# Minibinder design against a RidA family protein from Alphaproteobacteria

Target sequence: MPDGSQNPISTAIRAGDFGFISGLMPKDDDGQLVTGDITHQTEAVMKRLQATGERAGCRMEDVVKCTVWLTHPEDFAEFNRIYASYFSEPLPARSAVRADLLLPGVRVEIEATCHKPRSRVYPNTHG

Starting binder sequence: NNPDYVPALSPAAERKVIKAIQADMVEVKKAIEKLKNSPDAGSPETQAKIAALMDDLDDLMTMLKANKKQLAKLEAREAAGKGYSPSDLYN

Structure prediction before any mutation:
């Protein structure tokens, strides 16, 4: 936050065997919003999903559910093509819906849940 | 249950996450070494436990690498004077 305060949400959080990844908008490595067509935005948001998952101990193969918000239904086919390239069988369960999003120019937002069991609960990362 | 979380934009919070991962890695390595030195180390049951702990360690190592990469990005943004934008209020 510009005033030094934390954003009031977690980007990802683990609870036991599950990881919950916050809804992500398309941003680049500098944290700047990626605008432009759905191709550029989907590549950015899927790259972020993968990186954010890894920070929480979840690989793309561990993702079991996604929710996708698209502002433009005509984007679905191209979104879907790129989205599919980030997963292998079995694919995550998915909801994909048309919705307005909070920032101008943003065409896509995605959140995910992963399942990554561990042999024990670790006291410092709690999963 | 105290779930772990991944901070949005804080180098200090990211450093805390890294330390937590490192501490759990120490615990996993100790558990592996104990099983390897046990009288039943050669048994299929003990070998299965070691394999499960090695998988846990691989996950923690992946987490560590990813979080160190994130810390480096946040430190570079801070050093470059790239502060928050309006989009920083949203993931």
């Amino acid at each position: 936050m510009p005033d030094g305060s934390q954003n009031p949400i977690s980007t990802a959080i683990r609870a036991g065997d599950f990881g919950f990844i916050s809804g992500l908008m398309p941003k680049d490595d500098d944290g700047q919003l990626v605008t432009g067509d759905i191709t550029h935005q989907t590549e950015a948001v899927m790259k972020r999903l993968q990186a954010t998952g890894e920070r929480a101990g979840c690989r793309m193969e561990d993702v079991v559910k996604c929710t996708v918000w698209l502002t433009h239904p005509e984007d679905f086919a191209e979104f879907n093509r790129i989205y599919a390239s980030y997963f292998s069988e079995p694919l995550p369960a998915r909801s994909a819906v048309r919705a307005d999003l909070l920032l101008p120019g943003v065409r896509v937002e995605i959140e995910a849940t992963c399942h990554k069991p561990r042999s024990r609960v670790y006291p410092n990362t709690h999963g | 249950n105290n779930p772990d979380y991944v901070p949005a934009l804080s180098p200090a919070a990211e450093r805390k996450v890294i330390k937590a991962i490192q501490a759990d890695m120490v615990e996993v390595k100790k558990a592996i070494e104990k099983l390897k030195n046990s009288p039943d180390a050669g048994s299929p049951e003990t070998q299965a436990k070691i394999a499960a702990l090695m998988d846990d360690l691989d996950d923690l190592m992946t987490m560590l690498k990813a979080n160190k990469k994130q810390l480096a990005k946040l430190e570079a943004r801070e050093a470059a004077g790239k502060g928050y934008s309006p989009s920083d209020l949203y993931n």

All structures and binding changes described here were predicted by a computational model, and none were measured.

Trial 1. Glu27Arg with Ala52Val was computed against the starting design, the first incumbent, and came out negative for binding. In the binder's first helix, Glu27 had no steady partner, whereas Arg27 lay against target Pro123. Val52, in the second helix, only grazed target Ser119, as alanine had. The binder's N-terminal strand lost packing against target Ser10, Thr11 and His126, which may have outweighed the new contact.

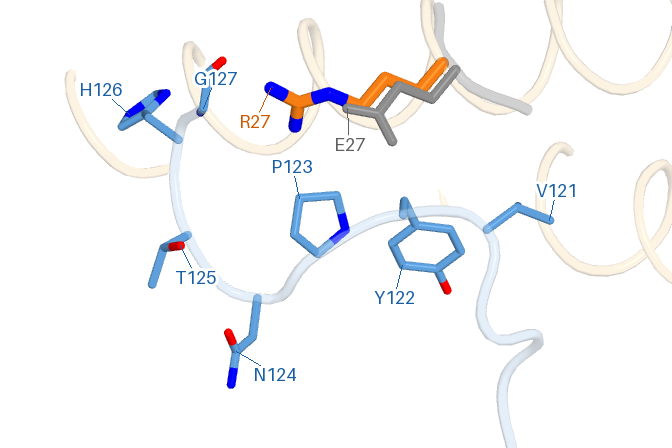
Glu27Arg beside target Val121 to Gly127, with the old side chain in gray, the new one in orange and target residues in blue. The close-ups each come from a single predicted structure, whose polar contacts are dashed; only those that persist from model to model count as bonds in the text.

Trial 2. The Glu27Asn, Asp56Asn and Arg77Leu variant showed far poorer predicted binding, and the model could not place it reliably on the target. In the incumbent's second helix, Asp56 had hydrogen-bonded to target Ser119 and Tyr122 and rested against Arg118, while Arg77 had bonded to the backbone of target Asp30. Removing charges that complemented these sites was a plausible cause, but no mutation could be singled out.

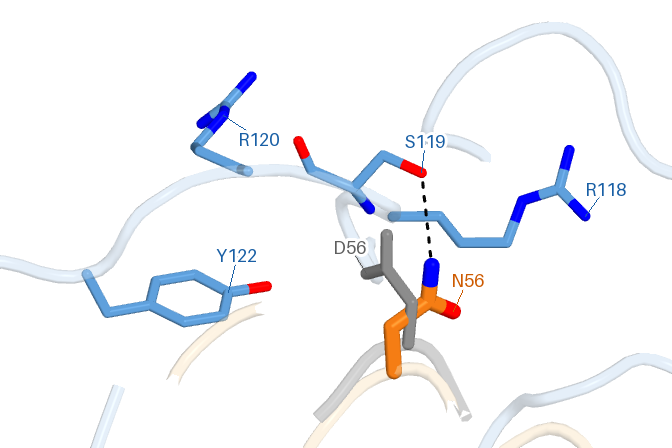
Asp56Asn with target Arg118, Ser119, Arg120 and Tyr122.

Trial 3. Predicted binding strength for the Ala52Thr variant seemed lower than for the incumbent. Threonine pressed against target Ser119, which alanine had only brushed, but binder Ala20 and Ala23 lost contact with target Asn124, and binder Asp4 with target His126. The larger, branched side chain may have nudged the target's C-terminal tail away.

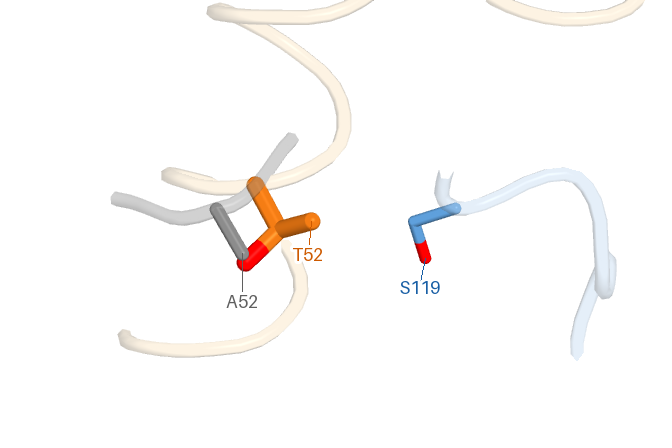
Ala52Thr with target Ser119.

Trial 4. In terms of predicted binding, Gln70Glu with Asp88Ser was neither a gain nor a loss. Glu70, in the second helix, lay against target Arg55 as glutamine had, without forming a salt bridge. Ser88, in the C-terminal loop, kept the hydrogen bond to target Asn7, which used the binder's backbone and presumably did not need aspartate. A few contacts elsewhere were lost at no evident cost.

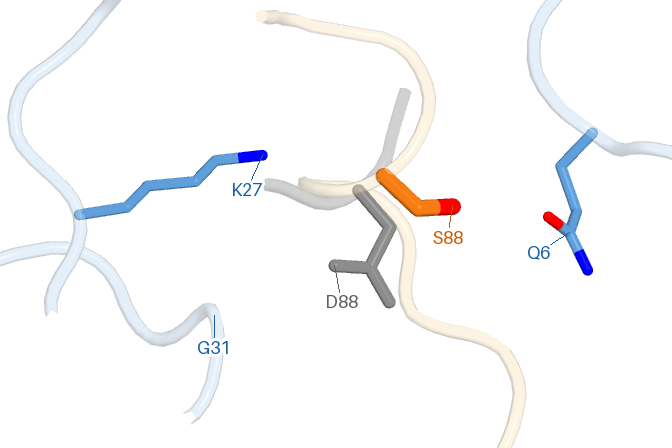
Asp88Ser with target Gln6, Lys27 and Gly31.

Trial 5. According to the prediction, the Tyr5Val variant bound the target no differently from the incumbent. On the binder's strand, Tyr5 had touched target Ser10 and Ile13, and valine kept only Ile13. The aromatic ring appeared dispensable in this arrangement.

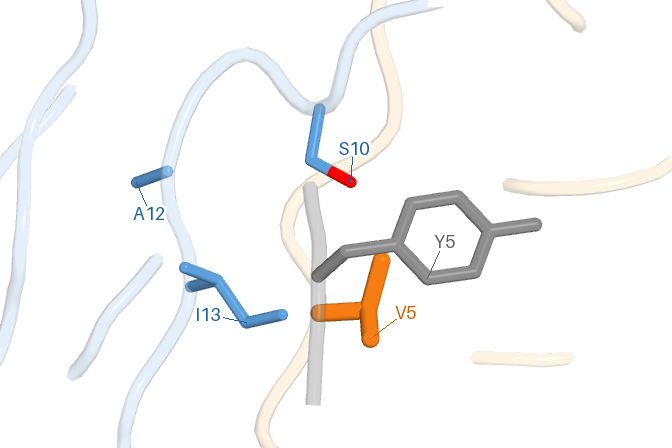
Tyr5Val with target Ser10, Ala12 and Ile13.

Trial 6. Pro7Phe with Leu89Trp was computed to be positive for binding, and the variant became the incumbent. Pro7 had offered a backbone hydrogen bond to target Arg55. Phe7 instead paired its backbone with target Thr11 and Ala12 and packed against Ala12, Arg55 and Ala56. Binder Val6 gave up its pairing with target Thr11 and binder Tyr5 began pairing with target Arg14, suggesting a shift in strand register. Unlike proline, phenylalanine has a backbone NH to donate, as well as a ring to bury. Trp89, in the C-terminal loop, kept leucine's contacts with target Met1 and Asn7. The contacts pointed to position 7, though neither mutation was tested alone.

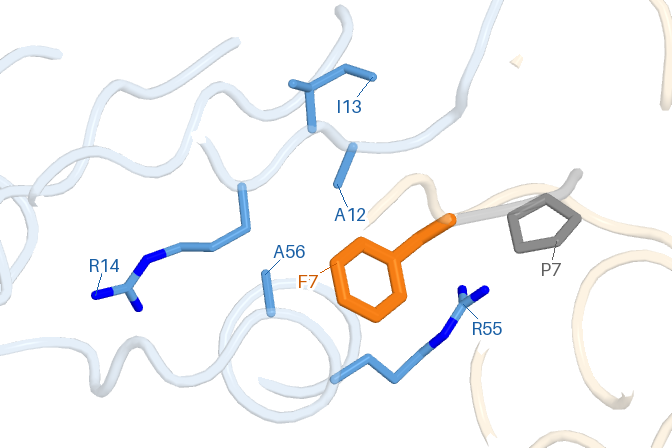
Pro7Phe with target Ala12, Ile13, Arg14, Arg55 and Ala56.

Trial 7. The Tyr5Phe, Lys34Gln and Asp59Thr variant showed better predicted binding, and all three mutations were carried forward. Phe5 kept tyrosine's pairing and packing with target Arg14, and Gln34, previously a lysine with no steady partner, only skimmed target Pro123. In the second helix, Thr59 traded aspartate's salt bridge with target Lys116 for packing against Gly57. Binder Asp55 took over that bridge, while binder Asp24 and Asp56 each formed one with target Arg118, Asp56 leaving target Ser119. This rearrangement of charge pairs may have explained the gain, which could not be assigned to one mutation.

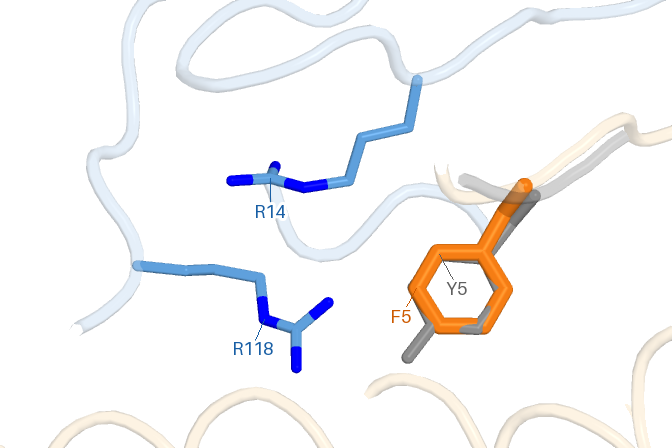
Tyr5Phe with target Arg14 and Arg118.

Trial 8. Modelled binding strength for the Tyr84Pro variant seemed level with the incumbent, which was retained. Tyr84, in the C-terminal loop, had been only in marginal contact with target Met1 and Pro2, and proline had no steady contact. There was apparently little to lose.

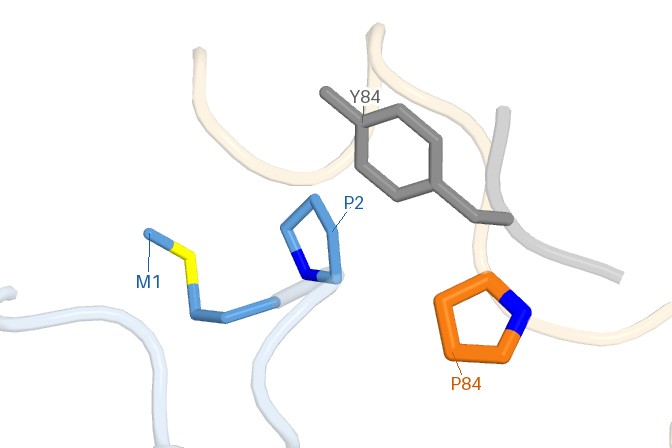
Tyr84Pro with target Met1 and Pro2.

Trial 9. In terms of predicted binding, Ser87Glu was neither a step forward nor a step back. Glutamate kept this loop position's backbone hydrogen bond to target Lys27 and added packing against Leu33 and Leu103. These leucines offered its charge no partner, which may have limited the value of the extra contact.

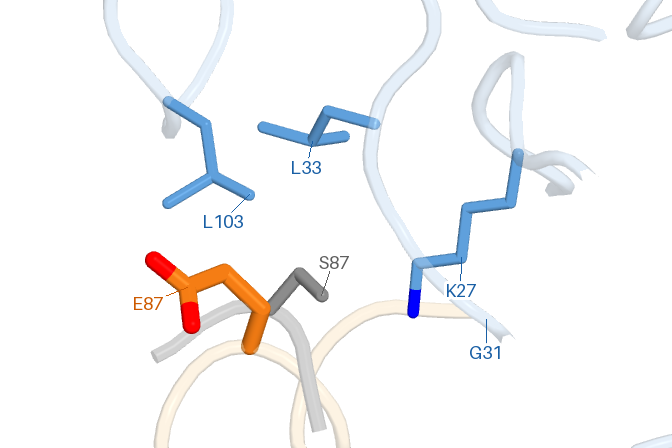
Ser87Glu with target Lys27, Gly31, Leu33 and Leu103.

Trial 10. According to the prediction, the Leu9Asp variant bound the target better than the incumbent, and replaced it. Leu9, in the loop after the binder's strand, had barely reached target Asn7 and Thr11. Asp9 packed against Thr11, hydrogen-bonded to it and formed a salt bridge with target Arg55. A short acidic side chain seemed to suit this polar, positively charged spot, even though binder Asn91 lost its contact with target Thr11 and binder Asn67 lost a hydrogen bond to target Arg55.

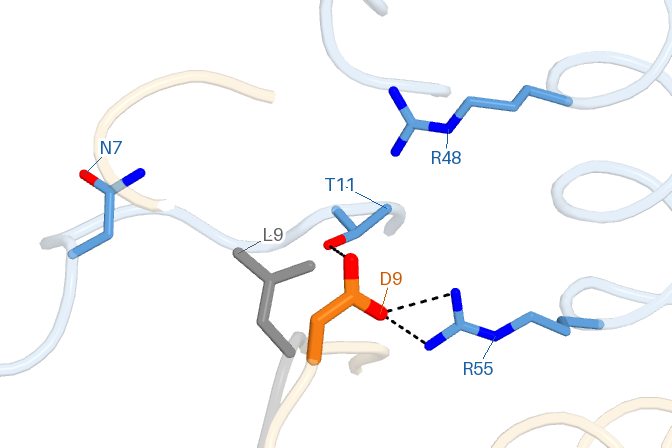
Leu9Asp with target Asn7, Thr11, Arg48 and Arg55.

Trial 11. Phe5Leu with Asp56Glu was computed to be flat for binding and was not kept. Leu5 preserved the backbone pairing with target Arg14 but lost phenylalanine's packing against it. Glu56 kept the salt bridge with target Arg118 and added a hydrogen bond to the backbone of Ser119. Either length of acid appeared able to serve there.

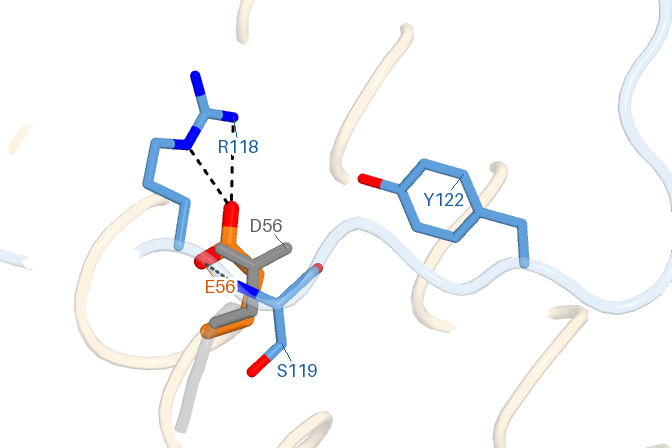
Asp56Glu with target Arg118, Ser119 and Tyr122.

Trial 12. The Ser87Met variant showed essentially unchanged predicted binding. Methionine lay against target Leu103 where serine had touched Leu33, and the backbone bond to target Lys27 persisted. Since serine, glutamate and methionine fared alike, that bond probably mattered more than the side chain.

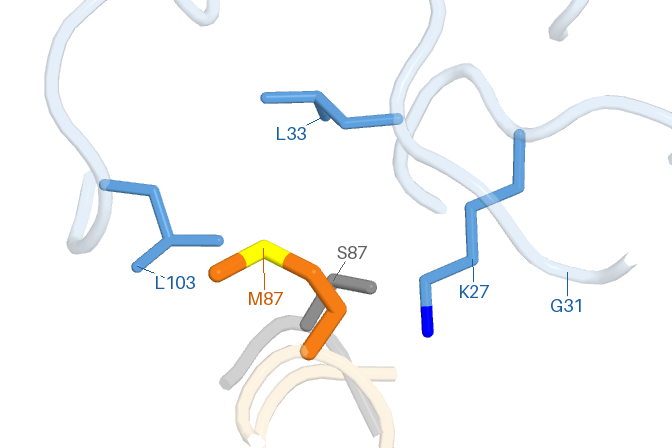
Ser87Met with target Lys27, Gly31, Leu33 and Leu103.

Trial 13. Predicted binding strength for the Phe7Tyr, Glu14Asp and Gln70Glu variant seemed lower than for the incumbent. Tyr7 lost the backbone pairing with target Thr11 and Ala12 and the packing phenylalanine had enjoyed, leaving only glancing contact with target Ser10 and Arg55. Asp14, in the first helix, kept its salt bridge with target Arg55, and Glu70 still lay against that residue. The likeliest explanation, though not isolated, was that tyrosine's hydroxyl did not fit the site by target Ala12 and Ala56.

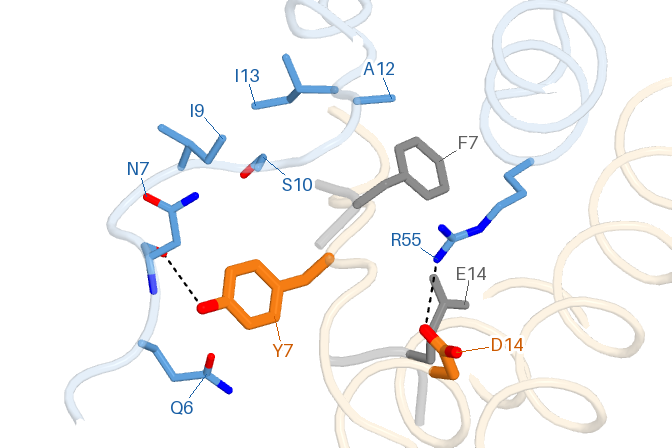
Phe7Tyr and Glu14Asp with target Ser10, Ala12, Ile13 and Arg55.

Trial 14. In terms of predicted binding, the combination of Ala52Asn, Asp56Asn and Met63His was a large step backward. All three sat in the second helix. Asn52 lost alanine's faint contact with target Ser119, and Asn56 lost the salt bridge and packing with target Arg118. His63 kept methionine's packing against target Ala56 and Gly57 and added hydrogen bonds to the backbone of Arg55 and Gly57, but neighboring binder Thr59 lost its contact with Gly57. Together with trials 2 and 11, this suggested that position 56 needed a negative charge, although Asp56Asn was never tested alone.

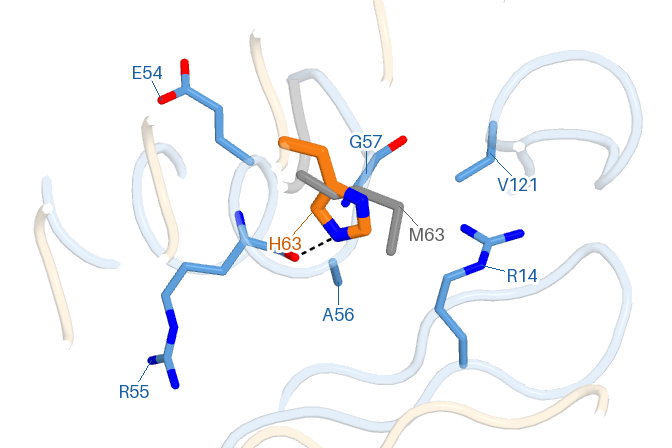
Met63His with target Glu54, Arg55, Ala56 and Gly57.

Trial 15. According to the prediction, the Asp4Arg, Asn67Glu and Asn91Glu variant bound the target far worse than the incumbent. Asp4 had paired with the backbone of target Arg14 and hydrogen-bonded to that of Gly16, and Arg4 did neither. Glu67, in the second helix, exchanged a hydrogen bond to the backbone of target Arg55 for a salt bridge with it. Glu91, at the C-terminus, lost the hydrogen bond to target Ser22 but gained one to Thr11 and a salt bridge with Arg48. Loosening of the strand, perhaps through repulsion from target Arg14, could have outweighed the new bridges, though the glutamates may also have been costly.

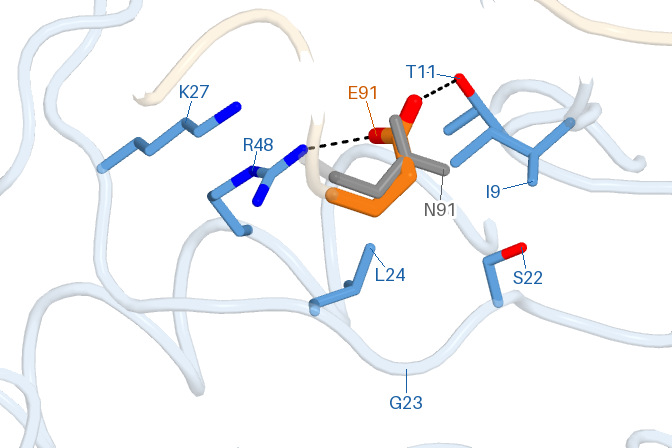
Asn91Glu with target Ile9, Thr11, Ser22, Leu24 and Arg48.

Trial 16. Trp89Tyr with Asn91Gln was computed to be flat for binding, so the incumbent stayed. Tyr89 reproduced tryptophan's contacts with target Met1, Pro2 and Asn7. Gln91 hydrogen-bonded to target Thr11 instead of Ser22, added packing against Thr11 and Leu24, and kept the backbone bonds to Met25 and Arg48. Losing the Ser22 bond therefore seemed an unlikely explanation by itself for trial 15.

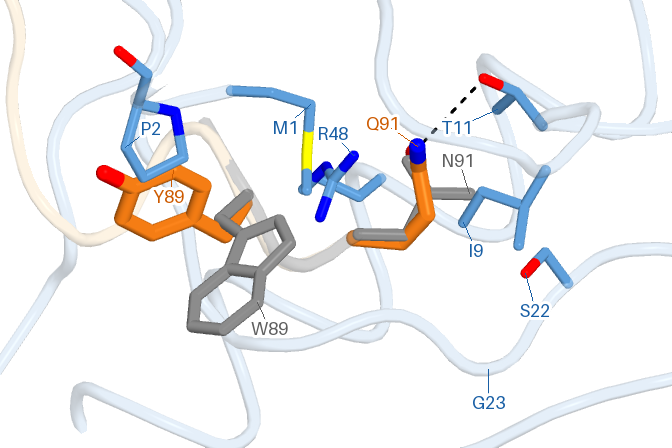
Asn91Gln and Trp89Tyr with target Met1, Pro2, Ile9, Thr11, Ser22 and Arg48.

The best design overall came from trial 10 and carried Tyr5Phe, Pro7Phe, Leu9Asp, Lys34Gln, Asp59Thr and Leu89Trp. It was predicted to bind far better than the starting design, with a confidently modelled interface.

Final binder sequence: NNPDFVFADSPAAERKVIKAIQADMVEVKKAIEQLKNSPDAGSPETQAKIAALMDDLDTLMTMLKANKKQLAKLEAREAAGKGYSPSDWYN

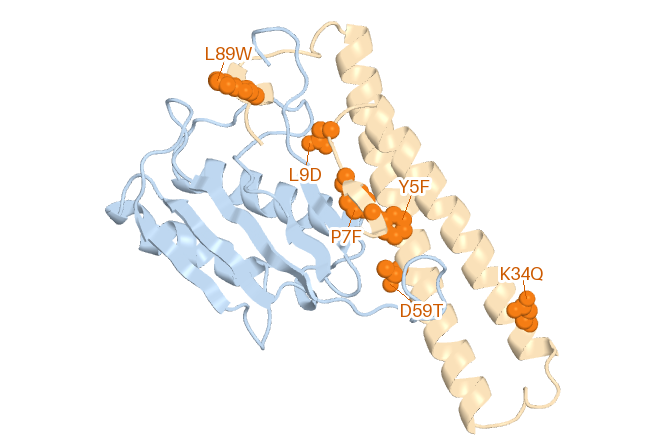
The final complex, with the target in pale blue, the binder in pale orange and side chains that differ from the start as orange spheres.

Overall, the predictions favored a binder strand paired with target Thr11 to Arg14, with aspartate at position 4 and phenylalanine at position 7 against target Ala12, Arg55 and Ala56. They also favored acids facing the target's basic residues: binder Asp9 and Glu14 at Arg55, Asp24 and an acid at position 56 at Arg118, and Asp55 at Lys116. Binder Lys73 and Arg77 supplied the opposite charge near target Asp29 and Asp30. The binder's C-terminal loop held on through backbone hydrogen bonds and the packing of Tyr90, which was never varied, against target Met25, Leu102 and Leu103. Positions 5, 84, 87, 88 and 89 tolerated the substitutions tried, and position 91 accepted either amide.

The predictions disfavored enlarging Ala52 and, on evidence from combined mutations only, neutralizing position 56 or placing arginine at position 4 or tyrosine at position 7. Added contacts were no guarantee of a predicted gain, particularly when the strand pairing or the salt bridge from position 56 was lost alongside them.